Side-chain changes in a nanobody directed at a rice ubiquitin-like domain

A binder at this site had to cover nonpolar side chains while accommodating the charged groups beside them, which are costly to remove from water without a partner. The target was the ubiquitin-like domain of plant intracellular Ras-group-related LRR protein 8 from Oryza sativa subsp. japonica, and the binder was a 115-residue nanobody. All structures and outcomes described here were predicted by a model, and none was measured.

Target sequence: PTITVQVKFGGRTIPVEVPAAATAADLKRLLQPLTNVLPRGQRLICKGKVLADAASLSSMQVVNGSKVMLMASQGLH

Starting nanobody: QLQLVESGGGLVQAGGSMRLSCAASRNIEYMYTGWHRQAPGKQRELVAKIHLTYPDYADSVKGRFTISRDNTKNTVYLQMNSLKVEDTAVYYCAARKVTSSQPYWGQGTQVTVSS

Co-folded model of the target and the binder:
């Protein structure tokens, strides 16, 4: 099963389909080719919480349709 | 723009094994990739899919089929063990981006399982 996450990056909204069992690290890996930001330069935020790499998206209440903000560190593109 | 070419199909006796390969014309590491099959008179059905390290299987093939991917060769594999006559079908490779519902398809490879 999969969920679709609405990733906000700058003025863009990127809908990303990801396995329901996936971790934040997995989502960062998928976002690398879409944003040109290395995973270690990504900070993902959902409902005010920073998503730890090892945490499953479901454990952080990220569900189908959730909005997740991507903040990129300068110089890690 | 993405081309998928299946190989490895053929005739096999029930209880036997066969491995299908799907060669992609470019990098598929970050795509949903998988195998579907279509038996005569039936609709195409999902057999197995894999994204990153997360495989998923149709109930009818769990425990018998294994999907894997070699990203250095842009190739997706389907290892089919304990084959049954009902596994007879044309097997299609599919790939799509995580941002799209529109898949690319291969032309298919025939698998025939004889009793």

Residues were numbered sequentially along each chain, without an antibody scheme. The site comprised target strands (Thr2 and Ile14 to Pro19), a loop (Ala21 to Thr23) and a helical surface (Asp26, Arg29, Leu30, Pro33 and Leu34). The binder met it with its three recognition loops: CDR1 (Glu29, Tyr30, Tyr32), CDR2 (His51, Leu52, Tyr54) and CDR3 (Arg96, Val98, Thr99). Each candidate was made from and compared with the template, the best design up to that point.

The first candidate, R96N with T99V, was predicted to bind more weakly than the starting design. Binder Arg96 had formed a salt bridge with target Glu17, and binder Thr99 had rested against target Leu34. The new pose was uncertain, but neutral asparagine could not have preserved the charge pair, which may have contributed.

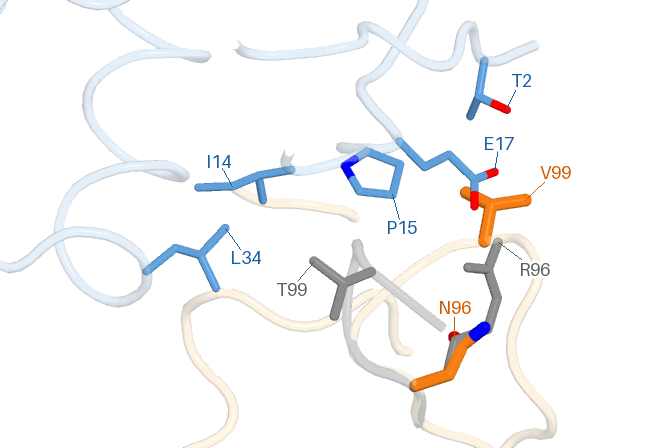
R96N and T99V laid onto the template pose near target Glu17 and Leu34, with old side chains gray, new ones orange and target residues blue. These views use one predicted model apiece and draw its polar contacts as dashes; the description keeps to bonds found in a majority of the models.

With E29R and L52Y, computed binding went down. Binder Glu29 had paired with target Arg29, while binder Leu52 lay against target Asp26 and Leu30. No reliable pose emerged, so repulsion between the arginines and crowding by the larger tyrosine remained conjectures.

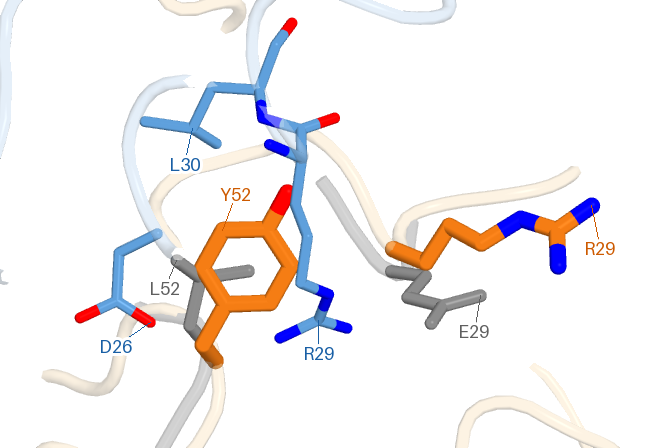
E29R and L52Y superimposed on the template pose beside target Asp26, Arg29 and Leu30.

Y30E with Y32S left predicted binding about the same. Binder Tyr30 had covered target Arg29, Leu30 and Pro33, of which glutamate reached only Leu30, and serine gave up the contacts of binder Tyr32 with target Thr2 and Glu17. Target Leu30 also exchanged binder His51 for Val98 as a neighbor. Apparently neither tyrosine was essential, but the template was retained.

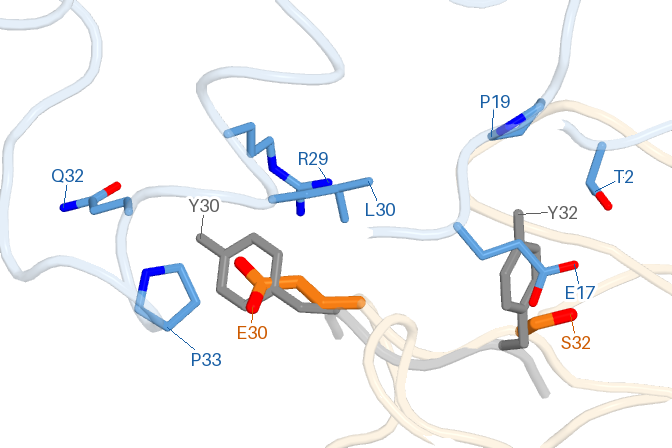
Y30E and Y32S with target Thr2, Glu17, Arg29, Leu30 and Pro33.

At the same positions, Y30L and Y32W were predicted to boost binding, and this candidate became the template. Leucine preserved the contacts with target Arg29, Leu30 and Pro33. Tryptophan kept those with target Thr2 and Glu17 and extended to Pro19. Proline rings pack well against broad aromatic faces, a plausible source of the gain, although the two changes were not separated.

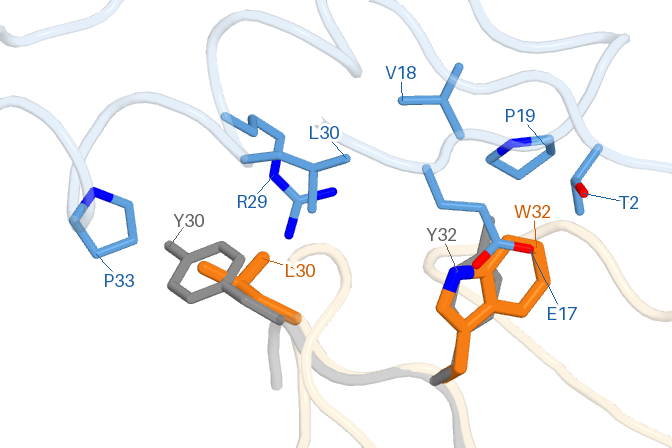
Y30L and Y32W among target Thr2, Glu17, Pro19, Arg29, Leu30 and Pro33.

The candidate carrying E29I and Y54N was predicted to bind far worse. Isoleucine removed the charge that had paired with target Arg29. Asparagine replaced a ring that had spanned target Pro19, Ala21, Ala22 and Asp26 and hydrogen-bonded to that aspartate. Either loss could have mattered, and the new contacts could not be assigned reliably.

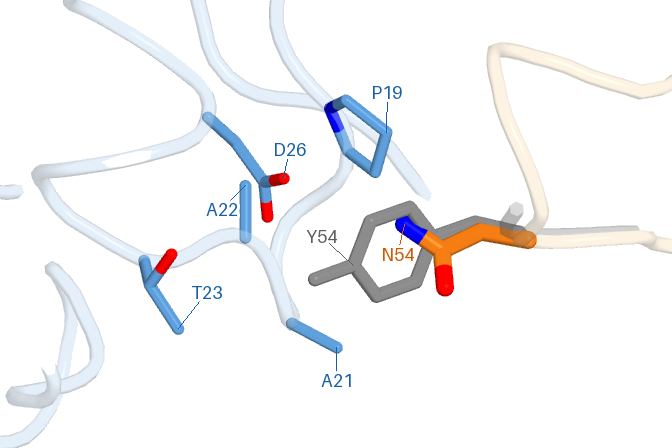
Y54N overlaid on the template pose near target Pro19, Ala21, Ala22 and Asp26.

L52V and D56E together were predicted to diminish binding. Valine, one carbon smaller than leucine, still met target Asp26 but no longer reached target Leu30. Binder residue 56 only grazed target Pro1 as either aspartate or glutamate, so the lost nonpolar contact seemed the likelier cause.

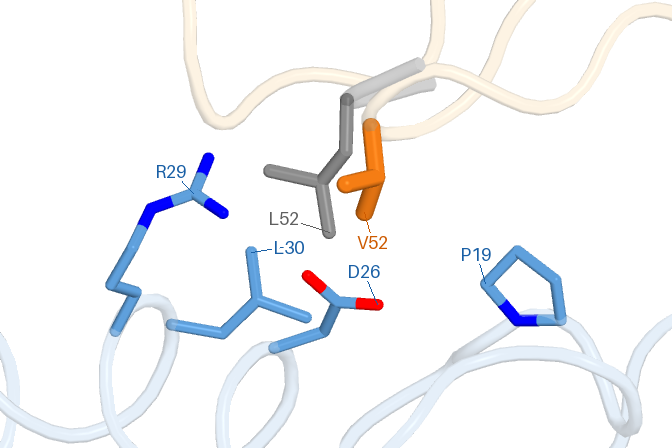
L52V beside target Asp26 and Leu30.

Computed binding went down sharply with Y54D and R96E. In the template, binder Tyr54 had hydrogen-bonded to target Asp26, and binder Arg96 had paired with target Glu17. Both changes would have set an acid opposite an acid, suggesting repulsion on top of the lost interactions, although the candidate could not be placed with confidence.

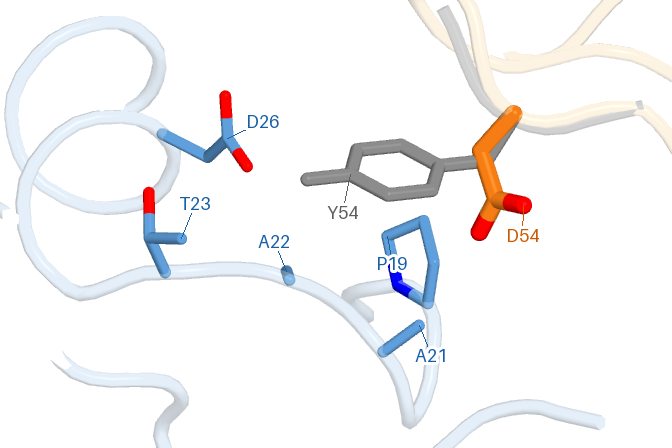
Y54D laid onto the template pose by target Pro19, Ala21, Ala22 and Asp26.

L30E with Y54V was predicted to destabilize the complex greatly. No dependable pose showed what became of the leucine's contacts on the target helix or the tyrosine's along the target loop. Glutamate at binder position 30 had been tolerated earlier, in another background, which cast more suspicion on valine, lacking both the reach and the hydroxyl of tyrosine.

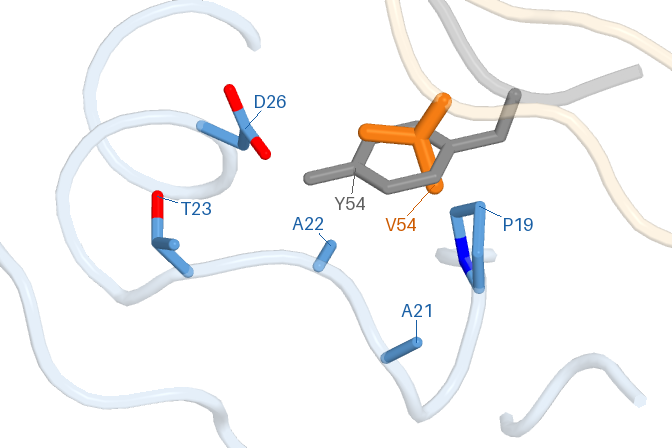
Y54V with target Pro19, Ala21, Ala22 and Asp26.

The combination of H51D and V98L was predicted to bind much more weakly. Binder His51 had touched target Pro19 and Leu30, while binder Val98 lay against target Val16 and shared a backbone hydrogen bond with target Glu17. Burying an aspartate among nonpolar groups was a plausible penalty, but the pose was uncertain and the leucine could also have contributed.

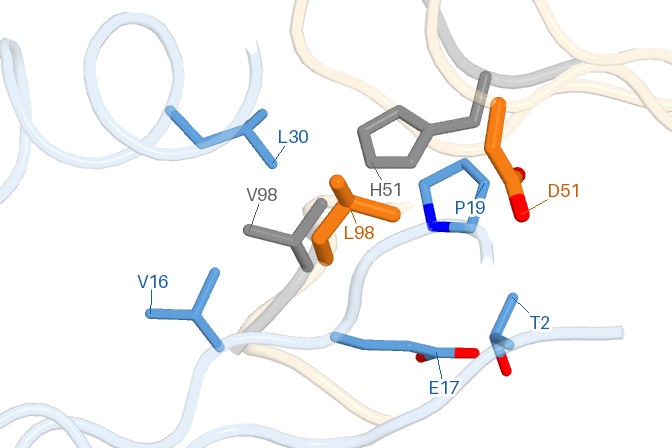
H51D and V98L near target Val16, Glu17, Pro19 and Leu30.

When L30K was paired with T99E, computed binding went down steeply. Both changes introduced charge where neutral side chains had met the target helix, the leucine at target Arg29, Leu30 and Pro33 and the threonine at target Leu34. Lysine may have been repelled by target Arg29, though no trustworthy pose supported this.

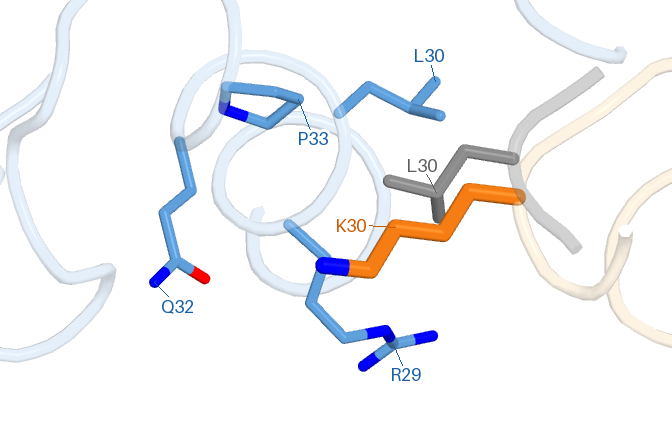
L30K facing target Arg29, Leu30, Gln32 and Pro33.

H51F with V98M was predicted to bind worse. Phenylalanine kept the histidine's contacts with target Pro19 and Leu30. Methionine retained the packing on target Val16 and the backbone bond to Glu17, and also reached target Leu30. Binder Trp32, however, lost contact with target Glu17. The bulkier residues may have shifted the fit, but the contacts offered no clear explanation.

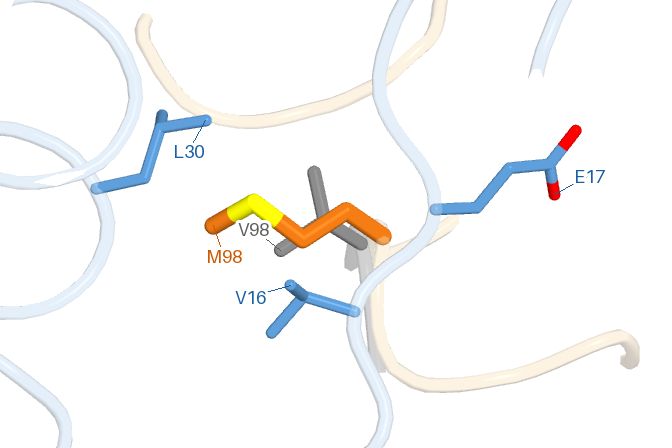
V98M alongside target Val16, Glu17 and Leu30.

The candidate with H51L and S100E was predicted to bind far more tightly and became the template. Leucine stayed against target Leu30 and exchanged the histidine's contact with target Pro19 for one with Val18. Binder Trp32 gained a hydrogen bond to the backbone of target Glu17, and binder Lys49 gained a salt bridge to its side chain. Binder residue 100 made no persistent contact before or after. A better nonpolar fit at position 51 may therefore have settled its neighbors against the target strand, although an indirect effect of S100E could not be excluded.

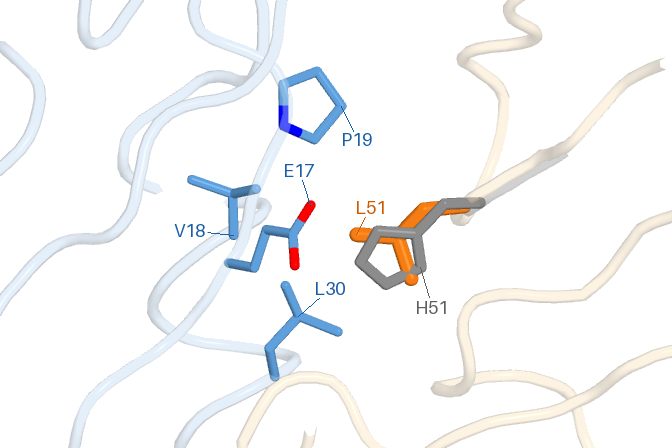
H51L among target Glu17, Val18, Pro19 and Leu30.

Restoring the original tyrosines through L30Y and W32Y was predicted to destabilize the complex. Binder Tyr30 touched the same helical residues as leucine. Binder Trp32 had covered target Thr2, Val18 and Pro19 and bonded to the Glu17 backbone, whereas tyrosine only leaned on Glu17, and the salt bridge from binder Lys49 disappeared. These losses pointed to position 32 as the more influential of the pair.

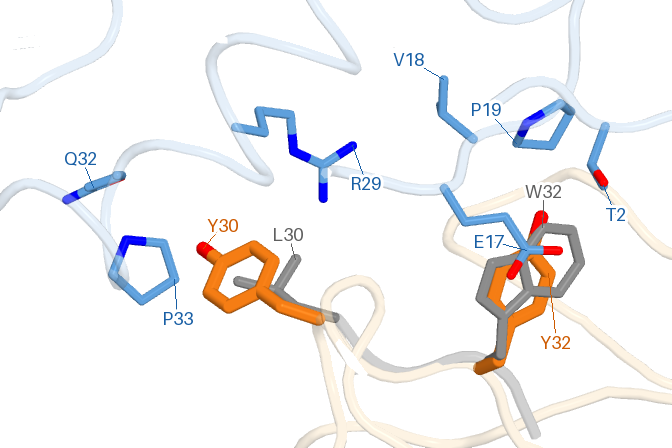
L30Y and W32Y with target Thr2, Glu17, Val18, Pro19, Arg29 and Pro33.

L51V and V98Y were predicted to diminish binding severely. Valine touched target Pro19 in place of Val18 and Leu30. Tyrosine reached target Leu30 but gave up target Val16 and the backbone bond to Glu17. Binder Trp32 lost its hydrogen bond and its contact with target Val18, and binder Leu30 parted from target Arg29. Shrinking one side chain while enlarging the other appeared to unseat the binder from the strand.

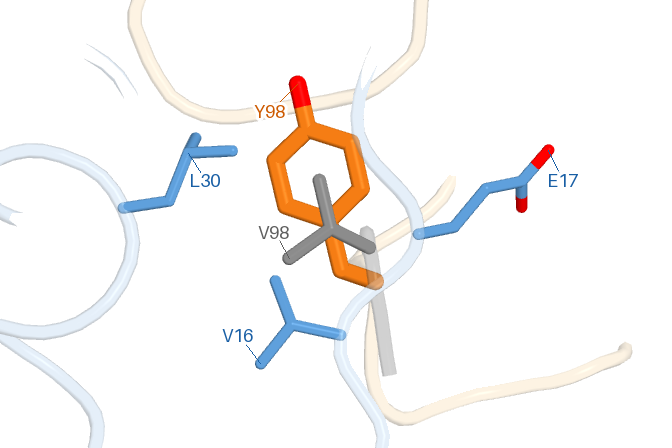
V98Y near target Val16, Glu17 and Leu30.

Computed binding held about level with D56S and T99S, which were not carried forward. Neither residue at binder position 56 engaged the target steadily. Serine kept the threonine's contact with target Leu34, and binder Val98 gained one with target Leu30. The threonine methyl group thus seemed dispensable.

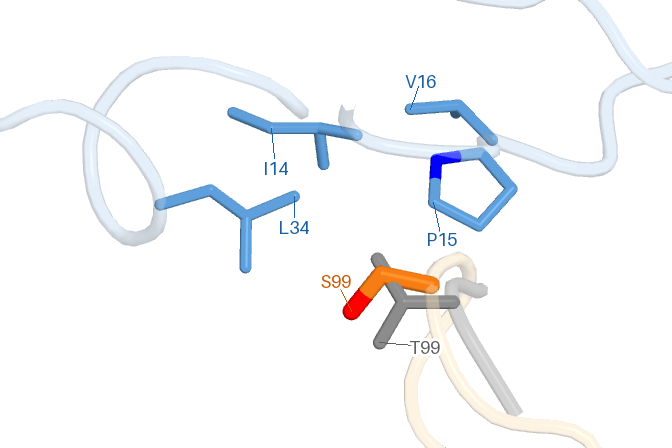
T99S beside target Ile14, Pro15, Val16 and Leu34.

The pairing of Y54D with T99E was predicted to bind more weakly. Aspartate still touched target Pro19 but lost Ala21 and Ala22, and it brought a like charge near target Asp26, where tyrosine had made a hydrogen bond. Binder Leu52 also lost target Leu30. Glutamate maintained the contact with target Leu34, so position 54 probably accounted for more of the decline.

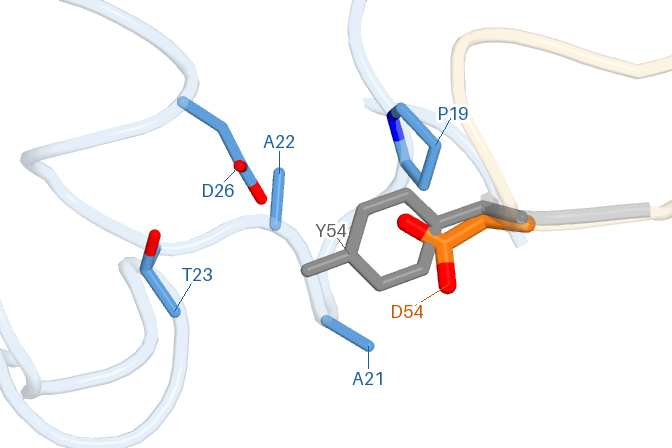
Y54D facing target Pro19, Ala21, Ala22 and Asp26.

R96K with T99M made little difference to predicted binding, and the template stood. Lysine preserved the salt bridge to target Glu17, suggesting that either positive side chain could serve. Methionine touched target Ile14 as well as Leu34, and binder Lys49 gained a hydrogen bond to target Thr2, but these additions brought no evident net benefit.

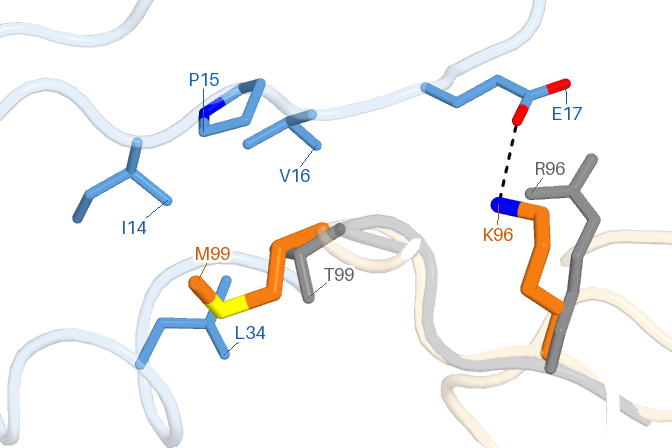
R96K and T99M with target Ile14, Glu17 and Leu34.

The candidate bearing L30M and V98I was predicted to bind about as well as the template and was not adopted. Methionine kept target Leu30 but lost Arg29 and Pro33. Isoleucine preserved the valine's strand contacts, including the backbone bond, and added target Leu30 and Leu34. The gains and losses may have offset each other, or both may have been minor.

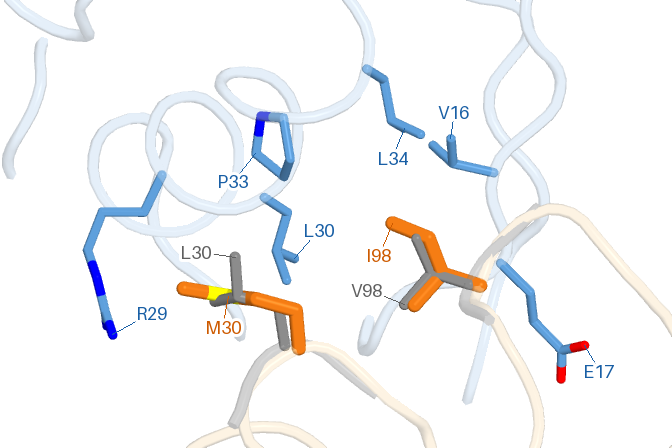
L30M and V98I among target Val16, Glu17, Arg29, Leu30, Pro33 and Leu34.

With L30F and T99V, computed binding went down. Phenylalanine met target Arg29 and Leu30 but missed Pro33, while valine remained against target Leu34. Methionine had also lost target Pro33 without a net penalty, so the contacts alone did not explain this result.

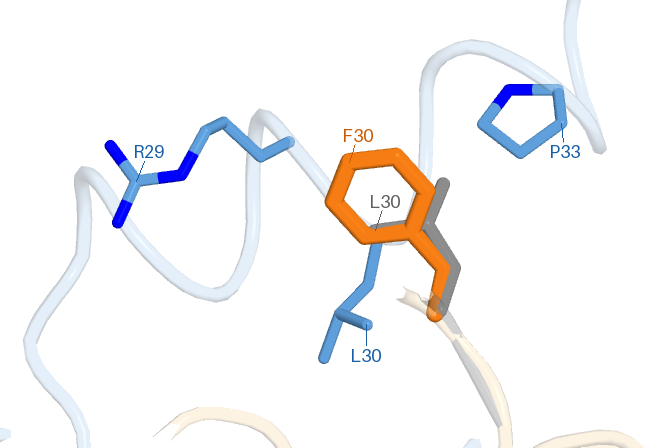
L30F beside target Arg29, Leu30 and Pro33.

The best design overall was the template established by H51L and S100E, which also carried Y30L and Y32W. It was predicted to bind far better than the starting nanobody, and its interface was modelled with confidence.

Final sequence: QLQLVESGGGLVQAGGSMRLSCAASRNIELMWTGWHRQAPGKQRELVAKILLTYPDYADSVKGRFTISRDNTKNTVYLQMNSLKVEDTAVYYCAARKVTESQPYWGQGTQVTVSS

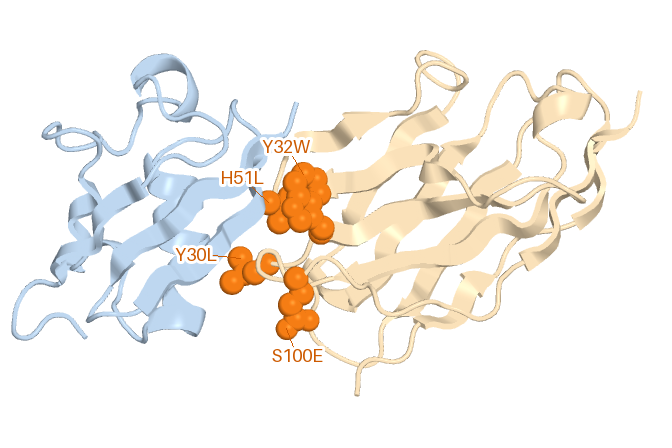
The whole final complex, with the target pale blue, the binder pale orange and the side chains changed by Y30L, Y32W, H51L and S100E as orange spheres.

Taken together, the predictions favored a closely fitted nonpolar center bordered by complementary charges, although changes always came in pairs and individual preferences were inferred. Along the target strand, they favored tryptophan at binder position 32, for its broad ring and its hydrogen bond to the target backbone, and leucine at 51, bridging target Val18 and Leu30. Valine or isoleucine suited binder position 98, covering target Val16 while the backbone bonded to Glu17. Toward the target loop and helix, they favored binder Tyr54, whose every replacement accompanied weaker predicted binding, together with binder Leu52 and a leucine or methionine at 30. The preferred charges were binder Glu29 opposite target Arg29, and binder Lys49 plus arginine or lysine at 96 opposite target Glu17. Binder position 99 accepted threonine, serine or methionine, and positions 56 and 100 made little or no contact.

The predictions disfavored candidates that set like charges opposite target Glu17, Asp26 or Arg29, put an acid at binder position 51 or 99, or shortened the side chain at 52 or 54. Those with aromatic residues introduced at binder positions 51, 52 or 98 also fared worse, suggesting that this surface rewarded nonpolar side chains of matching shape more than added bulk.